# Substitutions in a minibinder against a NusG-like protein

The target is a NusG-like N-terminal domain-containing protein from Methylobacterium.

Target sequence: MAQAAGEPNPVRWHAAVTNPGCELSVRDAMARRGVDTVLPMLRFWRVQNRKRIVAERPLMARVVLFGLDPSTQNVAGIYGLERIVRGASDRWAVLNQGEVQDLRMRILRGEFDATLRDSHPYIEVPPLIRHLVAIGALPYSATCTHSAAKRLGLKFKEVA

Starting binder: MEEIRTKIQDAIDNLDDAYFSLMDAVQMLKEMGKSKTNKRKIKKLSKIMDKIYKAIWELSKLL

Backbone model:
Amino acid sequence: MAQAAGEPNPVRWHAAVTNPGCELSVRDAMARRGVDTVLPMLRFWRVQNRKRIVAERPLMARVVLFGLDPSTQNVAGIYGLERIVRGASDRWAVLNQGEVQDLRMRILRGEFDATLRDSHPYIEVPPLIRHLVAIGALPYSATCTHSAAKRLGLKFKEVA
Amino acid sequence: MEEIRTKIQDAIDNLDDAYFSLMDAVQMLKEMGKSKTNKRKIKKLSKIMDKIYKAIWELSKLL
Repeated sequence: MAQAAGEPNPVRWHAAVTNPGCELSVRDAMARRGVDTVLPMLRFWRVQNRKRIVAERPLMARVVLFGLDPSTQNVAGIYGLERIVRGASDRWAVLNQGEVQDLRMRILRGEFDATLRDSHPYIEVPPLIRHLVAIGALPYSATCTHSAAKRLGLKFKEVA
Repeated sequence: MEEIRTKIQDAIDNLDDAYFSLMDAVQMLKEMGKSKTNKRKIKKLSKIMDKIYKAIWELSKLL
């Protein structure tokens, strides 16, 4: 039986849990294999020795999102990759591609960059973050609006 | 009950700050070079970060 030509996008999205501090290295290892990734970074001001510097850190501790074509790609053996989040059926949880794209667009628009002039005091929780909580990839506190603003590290007290 | 939830959320936020402060410390150790002492400190700090992360999860269940 021949396979259909012009196959639509076979990529499925998943959440990887990394060892602590391995978020960037796991993302880079996945990228080197041609695997698409989403790892949102917070940018914020930090005061160090009375100087204001730009700091960065992952929005989500220990979580890297990746898009995999299982027929041609794998993430086996990546150093610092602890596990892949599983759904209720004990299979890898599949993330909604539209919600992944929504998160990617929010990153591009600077929603997680607190060094921009207008950081809103209220940051709407992305649908993908709500889903990651629902499948056990993130704690419930990740959906709290108050916590999201504080987690952005807004030293200028724009929320308080 | 609302005051209790606020105190729990404050504790979670403080643990988040600690987690990422330790992440910065680990990065600094990696940049100092690959000595046996630095590797041992990195491993111990990573274990502490894991404990903090687990504590955040447990506290979040009380919200």

Every structure and outcome here comes from computation, not from laboratory measurement.

1. What does Y19A do in the binder's first helix? It is expected to hurt badly, so the starting design remains the current lead. Y19 rests against target A61, and with alanine the binder cannot be placed reliably. A methyl group may be too small to support this part of the interface.

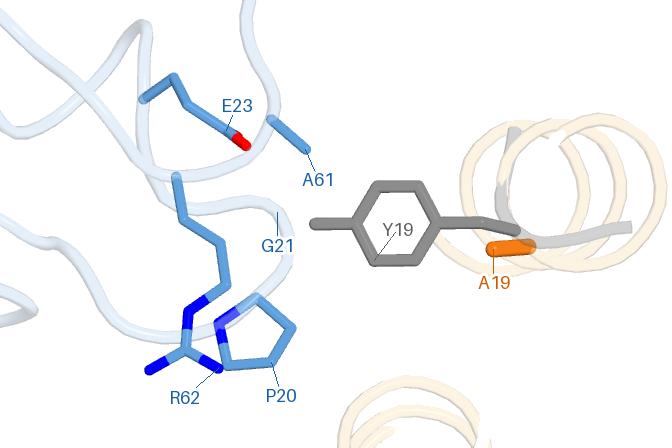
Y19A, overlaid on the earlier design's pose, with the old side chain gray, the new one orange and target residues, including E23, A61 and R62, blue. In every panel, a dashed line is a polar contact in that particular model; the discussion ignores those that don't recur across predictions.

2. How does Y53D fare in the second helix? Predicted binding is greatly reduced, and the substitution is dropped. The tyrosine lies against target A61 and R62, while the aspartate variant has no dependable pose. A short, charged side chain probably cannot replace the ring's broad surface.

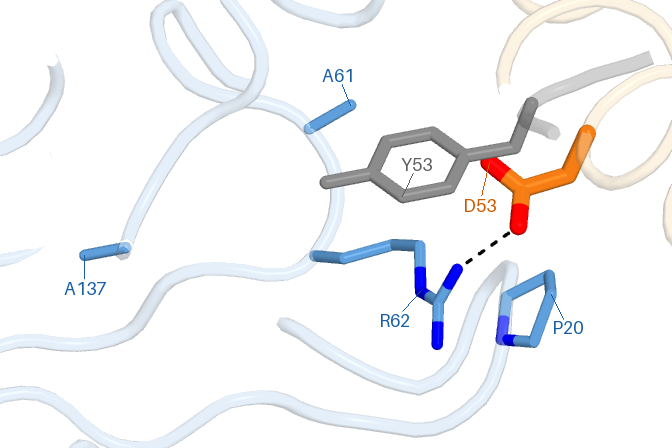
Y53D beside target A61 and R62.

3. What happens with F20R in the first helix? It is predicted to destabilize the complex, so F20 stays. Phenylalanine touches target R57 and P58. Arginine keeps only the R57 contact and brings like charges together, a likely cost despite a new hydrogen bond from binder K30 to the target's G21 backbone.

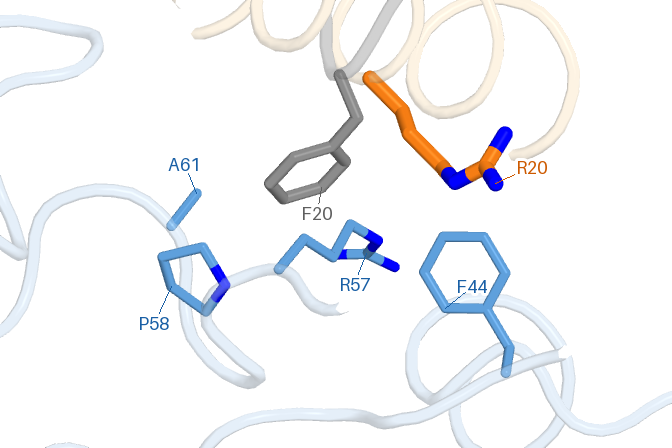
F20R with target R57, P58 and A61.

4. What is the effect of W57I in the second helix? It is expected to hurt and is set aside. Tryptophan spreads across the target loop from G136 to P139, whereas isoleucine leaves the binder's placement uncertain. The smaller, branched side chain presumably covers too little of that loop.

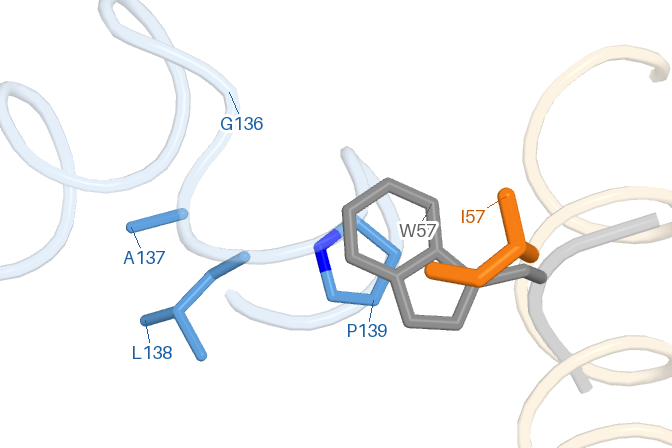
W57I at the target loop from G136 to P139.

5. What follows from M49I in the second helix? Predicted binding is improved, and this variant becomes the current lead. Methionine touches target P20, but isoleucine has no consistent partner here. Binder M23 picks up P20, while binder D50, Y53 and W57 lose contacts with target R62, A61 and G136, respectively. These changes do not readily explain the gain.

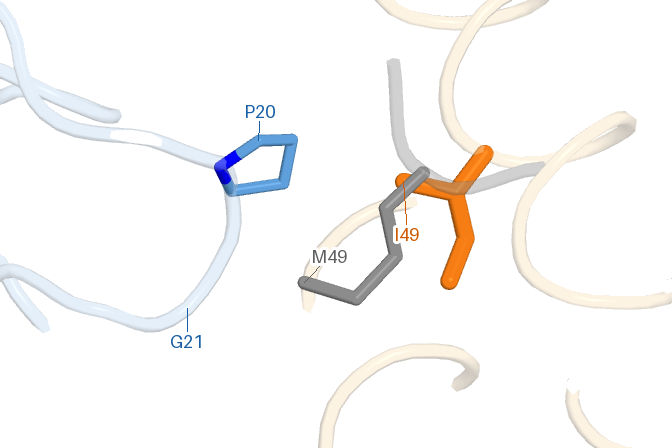
M49I near target P20 and G21.

6. How does F20I compare with the current lead? It is predicted to destabilize the complex severely and is not kept. F20 now sits against target R57, P58 and A61, and isoleucine yields no trustworthy pose. Hydrophobicity alone seems insufficient: the ring's reach and flat shape may matter, and arginine may have preserved some of that reach.

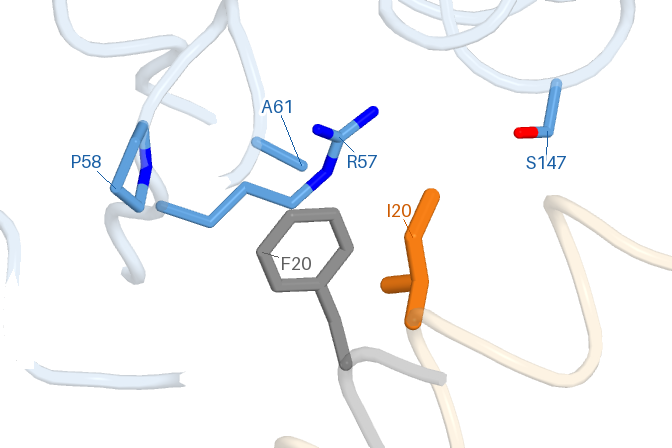
F20I beside target R57, P58 and A61.

7. What comes of W57N? Predicted binding is sharply reduced, so tryptophan stays. In the current lead it covers target A137, L138 and P139, while the asparagine variant cannot be positioned with confidence. Together with round 4, this suggests that the loop favors a large, mostly nonpolar face.

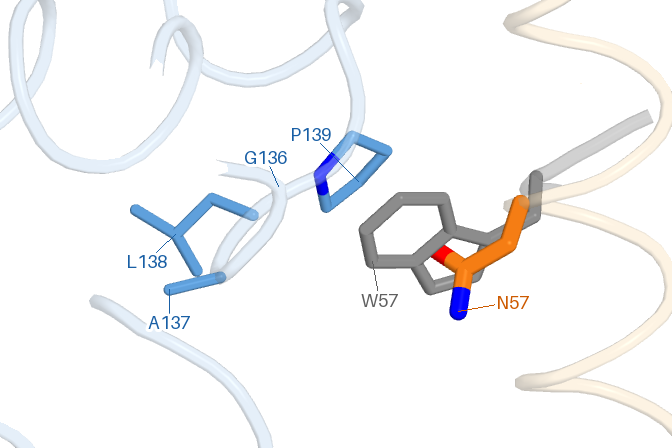
W57N with target A137, L138 and P139.

8. What does M23W do in the first helix? It is expected to help and joins M49I in the current lead. Where methionine touches target P20, tryptophan lies against L24, R57 and P58 and hydrogen-bonds to E23. The binder shifts: its Q9 and Q27 gain hydrogen bonds to target S147 and the G21 backbone, and its D16 replaces D17 in a salt bridge with target R151. The indole probably suits this site by combining a broad surface with an NH donor.

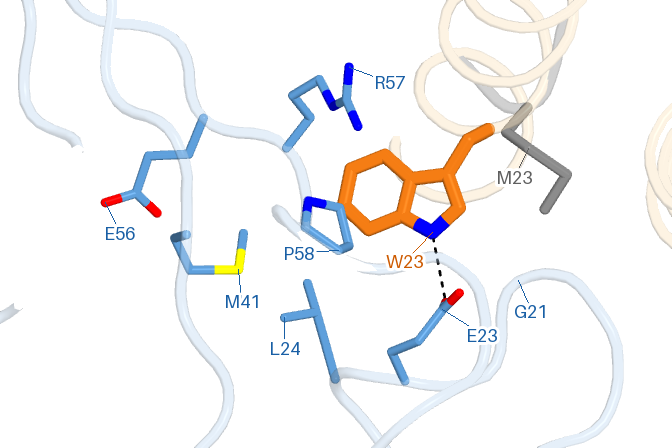
M23W among target E23, L24, R57 and P58.

9. How does Q9E fare in the first helix? Predicted binding is essentially unchanged, and the current lead stands. Glutamine touches and hydrogen-bonds to target S147, whereas glutamate leans on H146. The bond appears dispensable, or the new contact makes up for it.

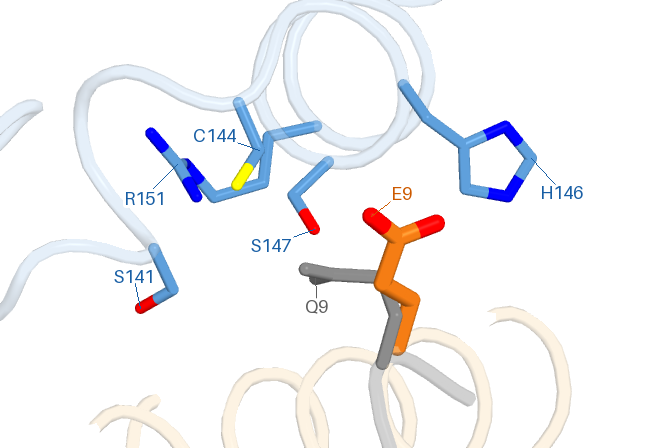
Q9E near target H146 and S147.

10. What happens with Y53R? It is expected to hurt considerably and is discarded. Unlike tyrosine, arginine misses target A61, and it sets a positive charge against target R62. Repulsion is a plausible cause, and binder D16 also loses a salt bridge to target R57.

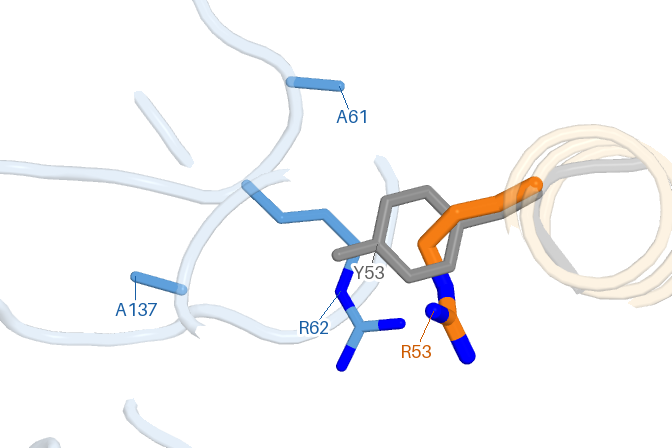
Y53R beside target A61 and R62.

11. What is the effect of D17Q in the first helix? It makes little predicted difference, so D17 is retained. Aspartate only grazes target R151 in the current lead, and glutamine finds no lasting partner, so there seems little to lose.

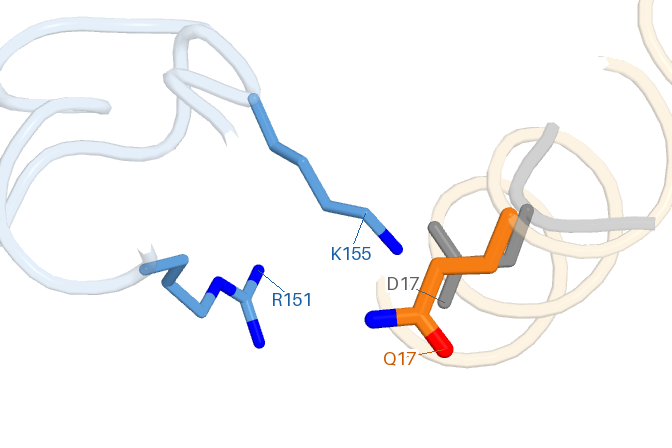
D17Q with target R151 and K155.

12. How does W23Y compare? Predicted binding is much reduced, and W23 stays. Tyrosine still meets target R57 and P58 and adds G21, but gives up L24 and the hydrogen bond to target E23. Binder D16 also replaces Q9 in bonding to target S147. The smaller ring apparently cannot match the indole's coverage and donor placement.

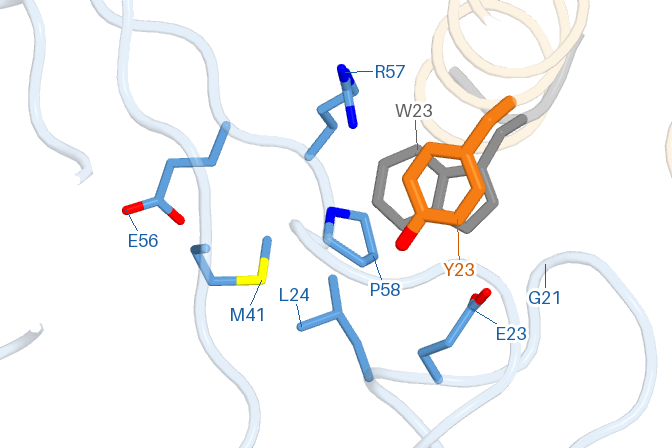
W23Y among target G21, E23, L24, R57 and P58.

13. What does S60N do near the end of the second helix? Predicted binding stays about the same, and serine is kept. Both side chains hydrogen-bond to the backbone of target Y140 and S141. Asparagine adds another bond to S141 and packing against P139 and S141, while binder D13 gains packing with target S147 and binder W57 loses target G136. Extra contacts need not bring a net benefit.

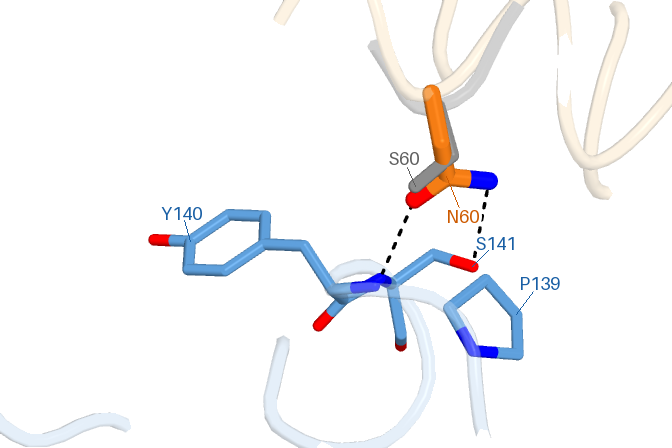
S60N at target P139, Y140 and S141.

14. What comes of Y53E? It is predicted to destabilize the complex strongly, so Y53 remains. Glutamate forms a salt bridge with target R62 and a hydrogen bond to S141, but lacks tyrosine's A61 contact. The binder moves, gaining polar contacts elsewhere while its I12, F20 and W57 each lose some packing. Since both charges fare poorly at position 53, the ring's packing probably matters more than charge pairing.

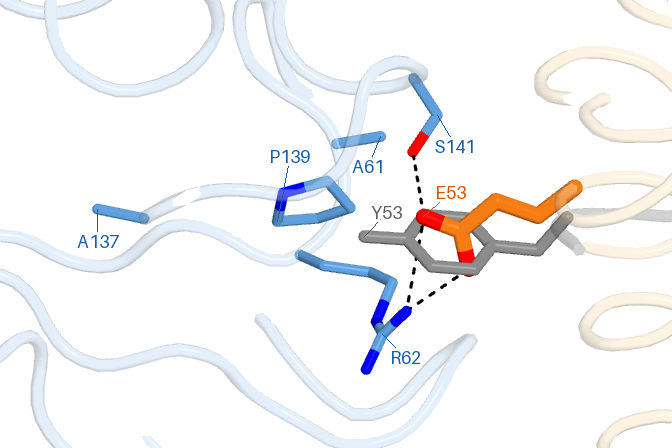
Y53E with target A61, R62 and S141.

15. What follows from Y19Q? It is predicted to stabilize the complex and is carried into the current lead. Tyrosine presses on target A61, which glutamine only brushes. Binder D17 gains a salt bridge to target R151, and binder D13 settles against target S147 as Q9 loses its bond there. The benefit may therefore be indirect. Alanine was tried before M49I+M23W, so either side-chain size or the changed surroundings could explain the contrast with round 1.

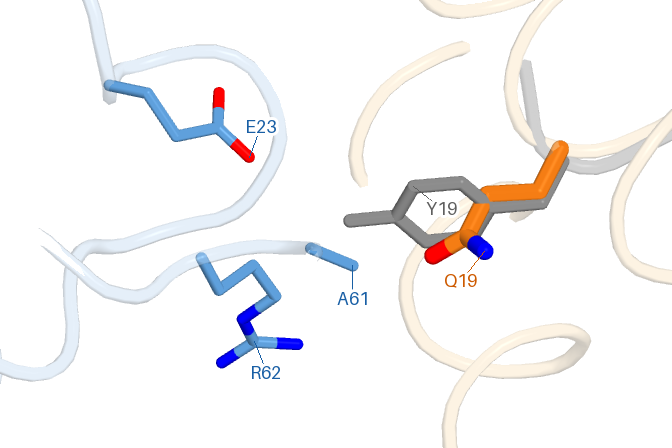
Y19Q near target E23, A61 and R62.

16. How does W23I fare? It is expected to hurt greatly and is dropped. Isoleucine reaches only target G21, giving up tryptophan's contacts with E23, L24, R57 and P58. Binder Q27 and K30 lose their bonds to the target's G21 backbone, and binder D50 leaves target P20. A short side chain with no donor seems unable to span this site.

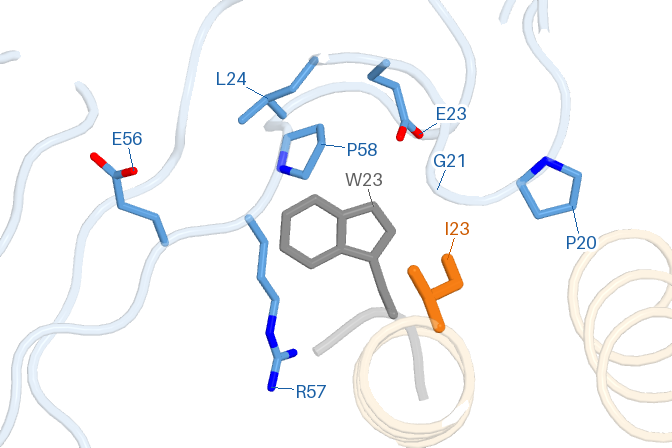
W23I among target G21, E23, L24, R57 and P58.

17. What happens with D16Y in the first helix? Predicted binding is heavily reduced, and the current lead stands. Aspartate's salt bridge to target R57 gives way to a tyrosine that touches H146 and hydrogen-bonds to S141. Binder S60 loses its bond to the target's Y140 backbone but gains one to S141, and binder D10 and D24 form new salt bridges. The lost charge or added bulk probably outweighs these gains.

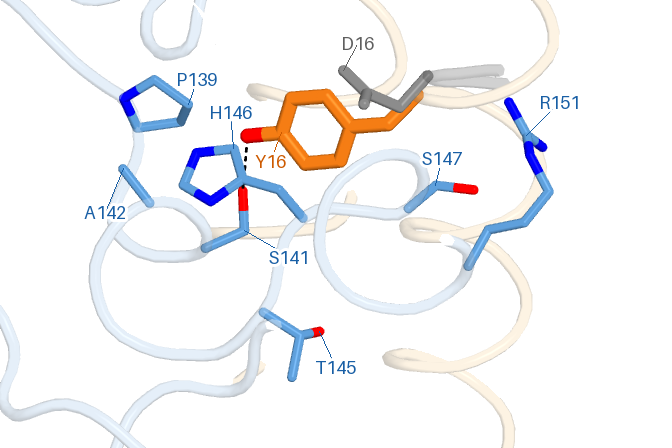
D16Y beside target S141, H146 and S147.

The best design overall is the one from round 15, carrying Y19Q+M23W+M49I. Its predicted binding is greatly improved over the start, and its interface is modelled with confidence.

Final binder: MEEIRTKIQDAIDNLDDAQFSLWDAVQMLKEMGKSKTNKRKIKKLSKIIDKIYKAIWELSKLL

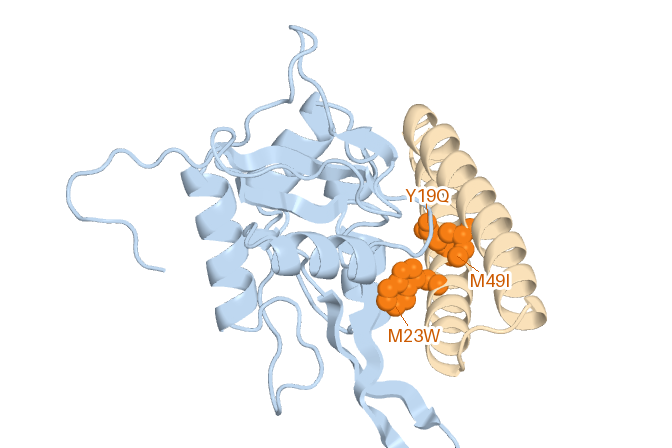
The final complex, with the target pale blue, the binder pale orange and the Y19Q+M23W+M49I side chains as orange spheres.

The predictions favor a binder that presents aromatic side chains from both helices. On the first, F20 and W23 share target R57 and P58, with W23 also reaching L24 and hydrogen-bonding to target E23. On the second, Y53 meets target A61 and R62, and W57 covers the target loop from G136 to P139. Glutamine at binder position 19, in the presence of W23, and isoleucine at 49 are also favored, for less clear reasons, although I49 does touch target P20 in the final model.

Around this core, binder D16, D17, D24 and D50 pair with target R57, R151, R46 and R62, respectively. Aspartate is strongly preferred to tyrosine at 16, whereas positions 9, 17 and 60 tolerate the similar polar residues tried. The predictions argue most consistently against replacing the rings at binder positions 20, 23, 53 and 57 with smaller or charged side chains, even when a new salt bridge results.